Antibody Fv designs against a SPOR domain-containing protein from Flavobacteriaceae

Target (residues written without a prefix): MNKNDTDSDRYKVQIYSGNRSGAYDAQEEFSSSFGNWDPSMQYETPNFKIWAGNFRTRLEADRALKKIKKKFPNAFIFKPKKS

Starting Fv (heavy chain H: and light chain L:, each numbered sequentially): VH: QVQLVQSGAEVKKPGSSVKVSCKASGGTFSKRKIGWVRQAPGQGLEWMGVIYPFNLDADYPQRFQGRVTITADESTATAYMELRSLRSDDTAVYYCARIPNKFALNKDEDYWGQGTLVTVSS VL: DIQMTQSPSSLSASVGDRVTITCRASDMVYNNVNWYQHKPGEAPKLLIYSGDRLQTGVPSRFSGSGSGTDFTLTINNLQPEDFATYYCQQYRHTPYSFGGGTKVEIK

Co-folded model of the target and the binder:
């Protein structure tokens, strides 16, 4: 059960890394531009990051990234690491 | 088109507090940040703080030393700015405004309330 | 906190003149700068955002330039309705500070 449902095996798209106000701006603009890939704020000292989506496959993430890059050209796919 | 309508002018005594309202009409402000700006007589524009969408987090300049609180009620599309421990130099016109964000590619986000005069006198 | 140093604090100019107002940020703001026009009894009006982008409905005689820390607002062919005070504002990092303002007097 846990092996198949862990978020550590999912792809996410990072759309922003920087200061707090910029992260809120990115979250706001992403939410207005895209409906499905709920952006969340993560704090990794000293940066505030915005991560979008929760994709099972790289193919799904690649398709989303193509659309996301129209608004966020520096966005990239990654897998979050468990400590 | 969204308009921001502020509460009316107020006269206050030193040491009291004031709470100015800012209602978004004809649309929603819950997806966009709202800033507060004031101008004292003969002075420039002064930033007072911002409230962000989603979690309604707020950010303030240190100079107000915890005297300001910015809140919002999404059900009524209304933002509030409360300034406490009023002094005579808090006499100013107070504005709420939609401030452009750094990623915005559209221009329909710049609108300001009409201003609220707060006079602090003994 | 980022300080915005605006100059001049005031100027006098004739209708038809070219007017230049400058603003310097104390730290990197990239292109996150607005320019506002403010007239007595009215709310401020956005003229320029993102350093050089003209807001809808603003006459093309207004232009912005600069990036990083140094910014300029230019008013070409100054008109009587351009009598106002002008402010730069950075929105890179809160507090979203304003410049001290430039009062433009038509004479």
């Amino acid at each position: 059960m846990n092996k198949n449902d862990t978020d550590s095996d999912r792809y996410k798209v990072q759309i922003y890394s920087g200061n707090r106000s910029g992260a809120y701006d990115a979250q706001e603009e992403f939410s207005s531009s895209f409906g499905n890939w709920d952006p969340s704020m993560q704090y990794e000292t000293p940066n505030f990051k915005i991560w979008a989506g929760n994709f099972r496959t790289r193919l799904e993430a690649d398709r989303a990234l193509k659309k996301i890059k129209k608004k966020f050209p520096n966005a990239f796919i990654f897998k979050p690491k468990k400590s | 088109q969204v308009q921001l309508v502020q509460s009316g002018a107020e006269v206050k005594k030193p040491g009291s507090s004031v709470k100015v309202s800012c209602k978004a009409s004809g649309g929603t402000f819950s997806k966009r940040k709202i800033g507060w700006v004031r101008q004292a007589p003969g002075q420039g524009l002064e930033w007072m703080g911002v409230i962000y969408p989603f979690n309604l987090d707020a950010d303030y300049p240190q100079r107000f030393q915890g005297r300001v609180t910015i809140t919002a009620d999404e059900s009524t599309a209304t933002a509030y700015m409360e300034l406490r421990s009023l002094r005579s130099d808090d006499t100013a016109v107070y504005y709420c405004a939609r401030i452009p964000n750094k990623f915005a590619l559209n221009k329909d986000e710049d609108y300001w309330g009409q201003g609220t005069l707060v006079t602090v006198s003994s | 906190d980022i300080q915005m140093t605006q100059s001049p604090s005031s100027l006098s100019a004739s209708v038809g003149d070219r007017v230049t107002i400058t603003c310097r940020a104390s730290d990197m703001v990239y292109n996150n700068v607005n320019w506002y026009q403010h007239k007595p009894g009215e709310a401020p009006k956005l003229l320029i955002y993102s350093g050089d982008r003209l807001q809808t409905g603003v006459p093309s005689r207004f232009s912005g330039s600069g990036s990083g820390t140094d910014f300029t607002l230019t008013i070409n062919n100054l008109q009587p309705e351009d009598f106002a005070t002008y402010y730069c504002q950075q929105y890179r990092h809160t507090p979203y500070s304003f410049g001290g303002g430039t009062k433009v007097e038509i004479k």

All structures and binding effects described here come from computation, not experiment.

1. What happens with F to N at position H:103, T to A at L:94 and Y to F at L:96? H:F103, in CDR-H3, rests against the target's Y16, D25, A26, E29 and F72. In CDR-L3, L:T94 grazes S21, and L:Y96 grazes S21 and D25. Result: The design is expected to be a weaker binder than the starting Fv, which remains the reference. No reliable binding arrangement emerges, possibly because a small polar asparagine cannot replace the ring's broad contact.

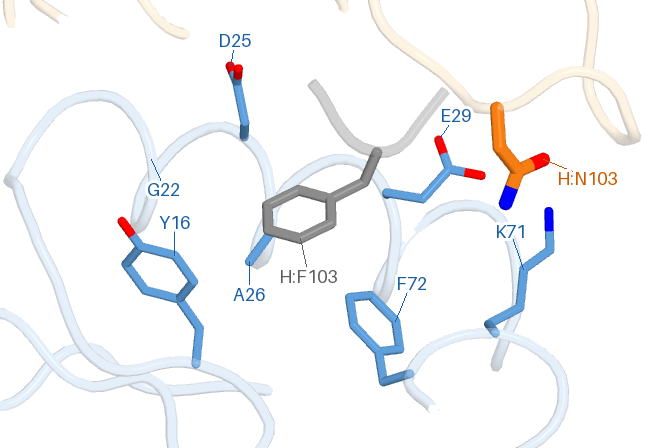
F to N at H:103, overlaid on the reference pose near Y16, D25, E29 and F72, with the old side chain gray, the new one orange and target residues blue. Throughout, dashed lines are the polar contacts of just the one model drawn; only those that persist from model to model count as bonds in the text.

2. How does the Fv respond to P to N at H:53, N to L at H:101 and Y to A at L:96? H:P53, in CDR-H2, brushes E28, H:N101 lies against D25, and L:Y96 lightly meets S21 and D25. Result: A much weaker binder is expected, and its placement on the target is uncertain. Leucine offers D25 no polar partner, and losing the proline and tyrosine may unsettle the loops.

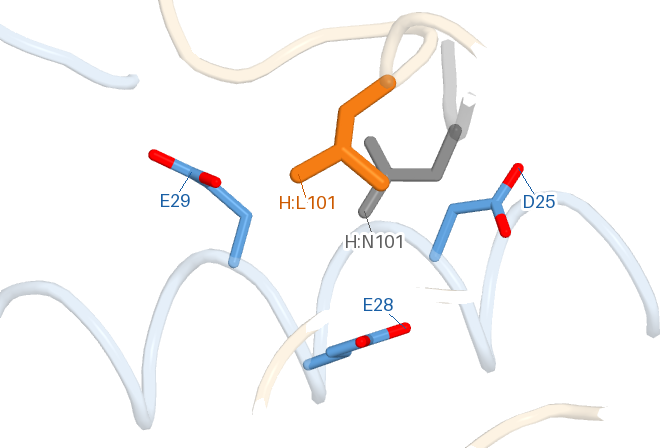
N to L at H:101, beside D25, E28 and E29.

3. What follows from K to R at H:33, N to R at H:101 and T to L at L:94? H:K33, in CDR-H1, forms a salt bridge with D25 and a backbone hydrogen bond to E28. H:N101 also sits against D25, while L:T94 skims S21. Result: This design is expected to bind far more weakly, with no dependable pose. Arginine suits an acidic surface in principle, but these bulkier side chains may crowd the space around D25.

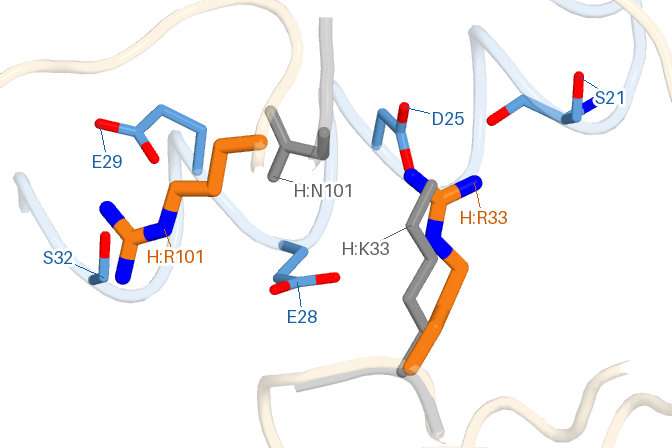
K to R at H:33 and N to R at H:101, overlaid on the reference pose near D25, E28 and E29.

4. What do F to L at H:54 and K to R at H:102 do together? H:F54 covers Q27, E28 and S31. H:K102 lies along G22 and D25, with a backbone hydrogen bond to D25. Result: The design is expected to be a stronger binder and becomes the reference, carrying both substitutions forward. H:R102 keeps the lysine's contacts and adds a salt bridge with D25 and a hydrogen bond to S21. H:L54 retains only Q27, and H:N55 moves its hydrogen bond from Y24 to Q27. Arginine's ability to engage several partners is a plausible source of the gain, though it is not tested alone.

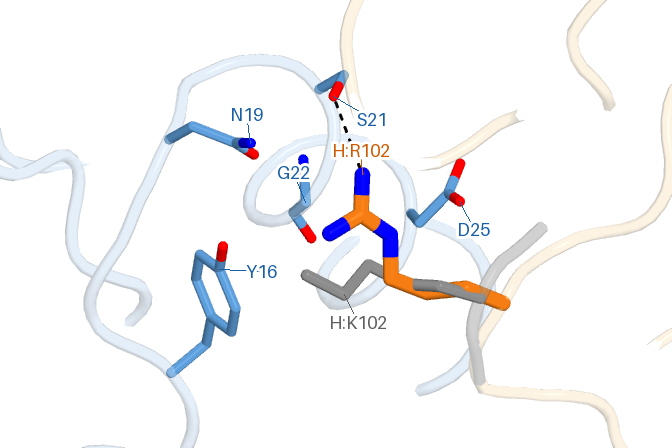
K to R at H:102, with N19, S21, G22 and D25.

5. What is the effect of Y to M at H:52, F to N at H:103 and K to N at H:107? H:Y52 leans on Y24, and H:F103 spans the patch around Y16 and F72. H:K107 pairs with E29 and hydrogen bonds to S32. Result: Expected binding is much weaker, and the model finds no convincing pose. Removing aromatic contacts and a charge pair together probably leaves too little to hold the target's helix.

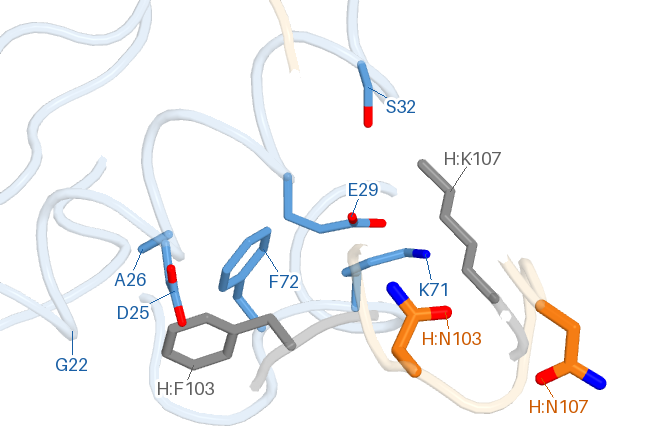
F to N at H:103 and K to N at H:107, overlaid on the reference pose near E29, S32 and F72.

6. How do R to K at H:32, L to Q at H:54 and A to G at H:104 compare with the reference? H:R32 lies against E28 in a salt bridge, H:L54 touches Q27, and H:A104 just reaches E29. Result: The design is expected to bind about as well, so the reference stays. H:K32 only grazes E28, and H:G104 makes no lasting contact. H:Q54, however, rests on Y24 and Q27 and hydrogen bonds to the Y24 backbone. Gains and losses may cancel.

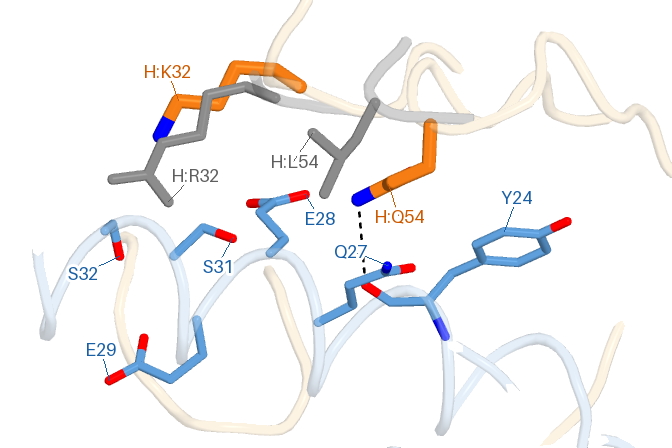
L to Q at H:54 and R to K at H:32, with Y24, Q27 and E28.

7. What comes of N to S at H:55, D to V at H:57 and N to S at H:101? H:N55 touches Y24 and hydrogen bonds to Q27. H:D57 forms a salt bridge with R20 and both contacts and hydrogen bonds to Y24. H:N101 lies against D25, hydrogen bonding to its backbone. Result: A weaker binder is expected. H:S55 and H:V57 still rest on Y24 but lose the polar bonds, and H:S101 merely brushes D25 and E29. Valine cannot pair with R20, and serine may be too short to hold D25.

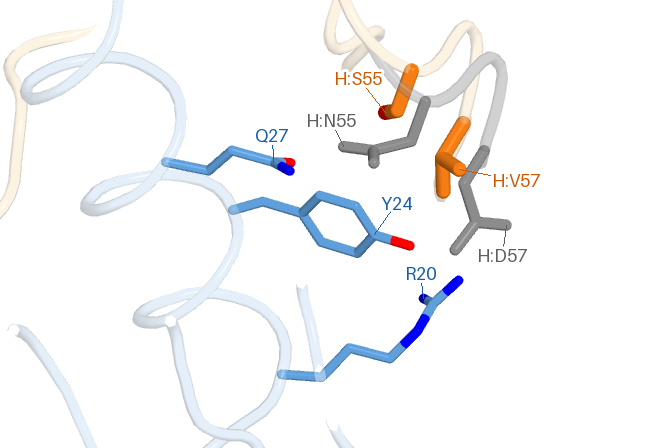
D to V at H:57 and N to S at H:55, beside R20, Y24 and Q27.

8. What if K to Y at H:33 is combined with R to Y at H:102? Both original residues form salt bridges with D25, and H:R102 also contacts G22 and hydrogen bonds to S21. Result: The design is expected to be a far weaker binder, and no trustworthy pose is found. The likely reason is that D25 loses its positive partners and faces bulky neutral rings instead.

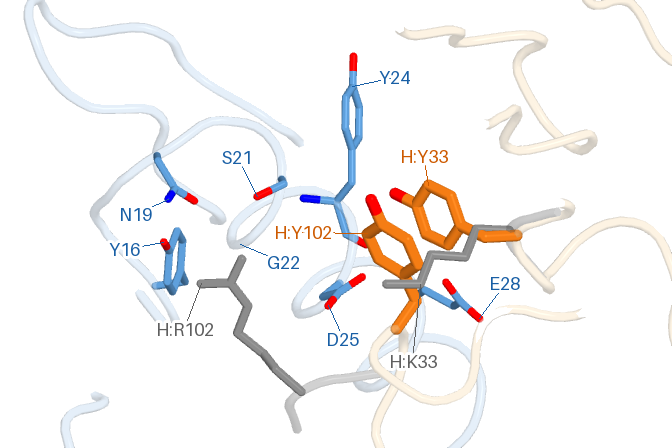
R to Y at H:102 and K to Y at H:33, overlaid on the reference pose near S21, G22 and D25.

9. How does the light chain take Q to F at L:55, R to Y at L:92 and H to S at L:93? L:Q55, in CDR-L2, has no regular contact with the target. L:R92 makes backbone hydrogen bonds to N19 and S21, and L:H93 rests on N19. Result: Stronger binding is expected, and this design becomes the reference with all three substitutions. L:Y92 keeps the backbone bond to N19 and now lies against it, while L:S93 skims N19 and S21. L:Y96 gains a hydrogen bond to S21, as H:R102 shifts its own from S21 to N19. The light chain may fit this spot more closely, but the contacts reveal no role for L:F55, which stays clear of the target.

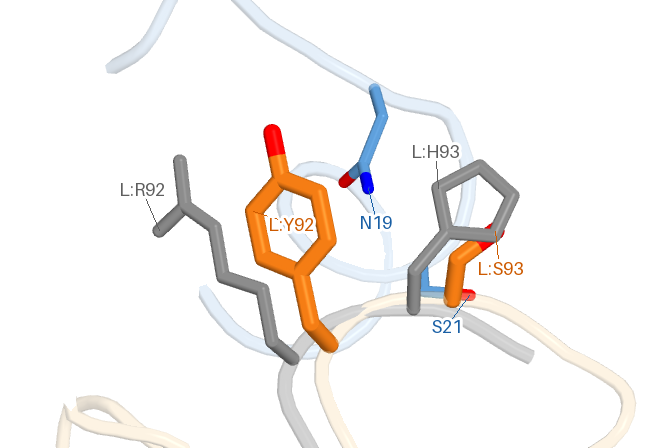
R to Y at L:92 and H to S at L:93, beside N19 and S21.

10. What changes with N to A at H:55 and A to T at H:58? H:N55 touches Y24 and hydrogen bonds to Q27, whereas H:A58 has no persistent contact in the current reference. Result: This design is expected to be a stronger binder and takes over as the reference, keeping both substitutions. H:A55 still rests on Y24, without the Q27 bond. H:T58 makes a backbone hydrogen bond to R20, and H:R102 returns from N19 to S21. Alanine made the same R20 bond in the starting Fv, so any benefit from threonine probably comes through positioning the loop.

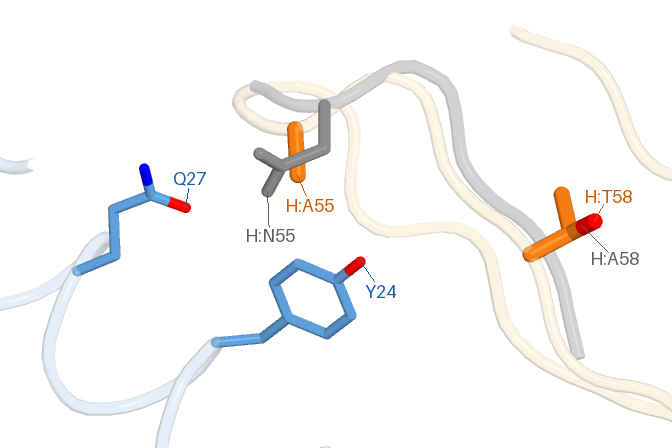
N to A at H:55 and A to T at H:58, with Y24 and Q27.

11. How does the design fare with D to E at H:57 and N to S at H:101? H:D57 engages R20 by charge and Y24 by contact and a hydrogen bond, while H:N101 bonds to the D25 backbone. Result: It is expected to bind more weakly than the reference. H:E57 only rests on Y24, H:S101 hardly reaches D25, and H:R102 loses its salt bridge with D25. Glutamate keeps the charge but may be too long to meet R20 and Y24 as aspartate does. The serine also appears in design 7 and could contribute to both declines.

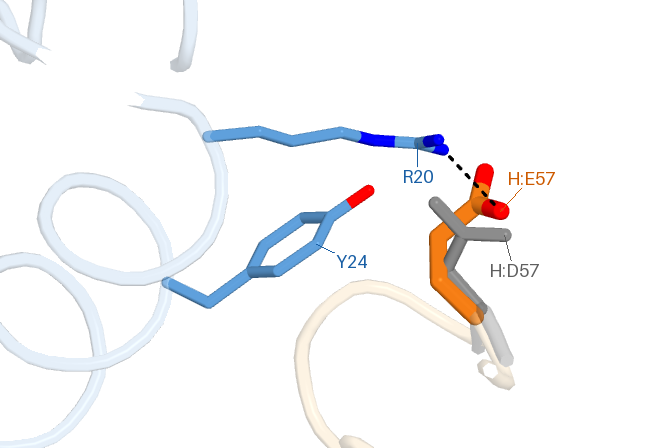
D to E at H:57, beside R20 and Y24.

12. What about R to L at H:32, R to G at H:102 and Y to V at L:96? H:R32 now only skims E28 and S32. H:R102 engages S21, G22 and D25, and L:Y96 rests on S21 and hydrogen bonds to it. Result: A far weaker binder is expected, with no settled position on the target. Glycine and valine cannot supply the side-chain bonds to S21 and D25, which probably strips the center of the interface.

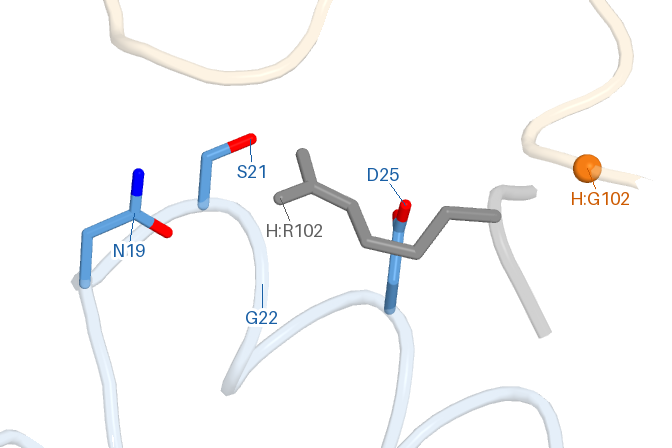
R to G at H:102, overlaid on the reference pose near S21, G22 and D25.

13. Where do F to S at H:103 and Y to Q at L:96 lead? H:F103 contacts Y16, D25, A26, E29 and F72, and L:Y96 bonds to S21. Result: The design is expected to be much weaker as a binder. H:S103 reaches only E29, and L:Q96 has no stable contact, although L:Y92 gains a backbone bond to S21. Serine probably leaves the nonpolar patch uncovered, and glutamine, though polar, does not reproduce the tyrosine's hydrogen bond.

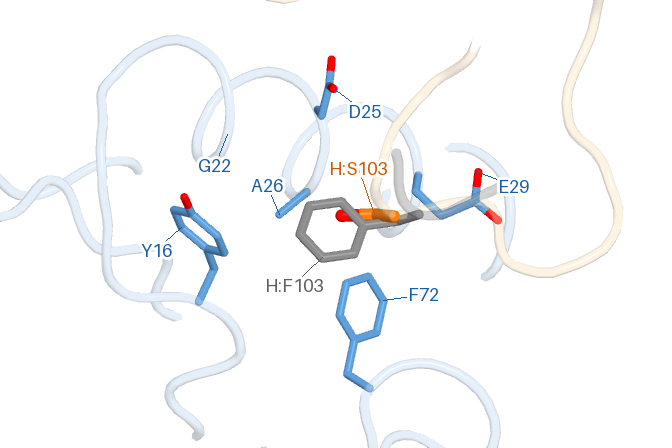
F to S at H:103, among Y16, D25, A26, E29 and F72.

14. What is the outcome of D to V at H:59, P to L at H:100 and Y to R at L:96? H:D59 forms a salt bridge with R20, H:P100 brushes D25, and L:Y96 bonds to S21. Result: Expected binding is weaker. H:V59 only grazes R20 and Y24, H:L100 still just brushes D25, and L:R96 makes no consistent contact. H:T58 also loses its bond to R20. The looser hold on R20 and S21 seems to outweigh a new salt bridge between H:K33 and E28.

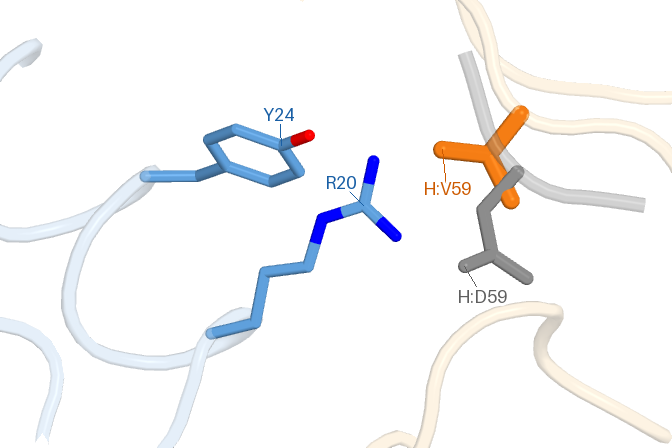
D to V at H:59, beside R20 and Y24.

15. What do F to R at H:103 and A to Y at H:104 bring? H:F103 covers Y16, D25, A26, E29 and F72, while H:A104 lightly touches E29. Result: The design is expected to be a weaker binder, and the reference stands. H:R103 contacts A26, E29 and F72 and forms a salt bridge with E29, but gives up Y16 and D25. H:Y104 only skims E28 and S32, and the bonds from H:T58 to R20 and H:R102 to S21 disappear. The added charge pair apparently does not make up for these losses.

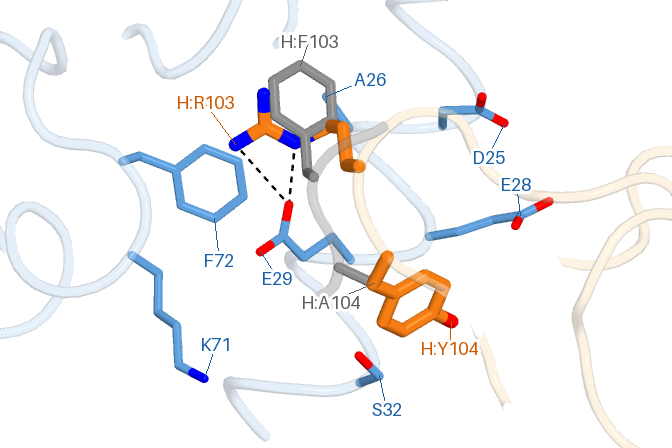
F to R at H:103 and A to Y at H:104, with A26, E28, E29, S32 and F72.

Design 10, which also carries the substitutions from designs 4 and 9, is the best overall. It is expected to be a much stronger binder than the starting Fv, and its interface is modelled with confidence.

Final Fv: VH: QVQLVQSGAEVKKPGSSVKVSCKASGGTFSKRKIGWVRQAPGQGLEWMGVIYPLALDTDYPQRFQGRVTITADESTATAYMELRSLRSDDTAVYYCARIPNRFALNKDEDYWGQGTLVTVSS VL: DIQMTQSPSSLSASVGDRVTITCRASDMVYNNVNWYQHKPGEAPKLLIYSGDRLFTGVPSRFSGSGSGTDFTLTINNLQPEDFATYYCQQYYSTPYSFGGGTKVEIK

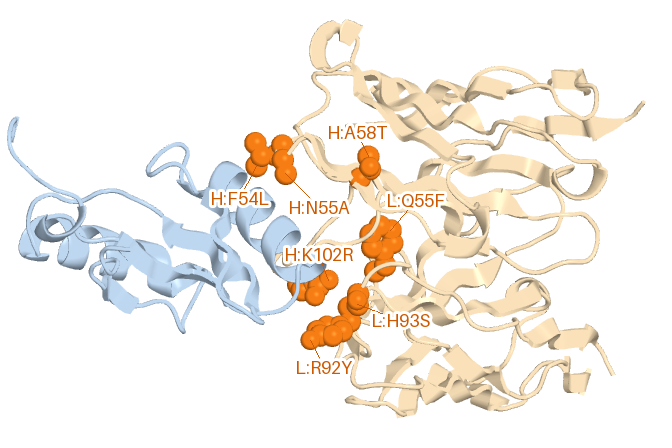
The final complex, with the target pale blue, the binder pale orange and side chains that differ from the start as orange spheres.

What does this target want from a binder? Substitutions were always made in groups, so each position's role is inferred. The predictions favor positive side chains around D25, with lysine at H:33 and arginine at H:102, and asparagine at H:101 to bond to the D25 backbone. They favor phenylalanine at H:103 over the patch formed by Y16, A26 and F72. R20 is best met by aspartates at H:57 and H:59, supported by a backbone bond from H:T58. Y24 takes contact from H:Y52 and a small residue at H:55, while H:54 appears more tolerant. On the light chain, tyrosines at L:92 and L:96 suit N19 and S21.

The predictions argue against small or charged replacements for H:F103, removing the positive charges beside D25 or crowding it with bulky residues, neutralizing the aspartates facing R20, lengthening H:D57, and replacing L:Y96.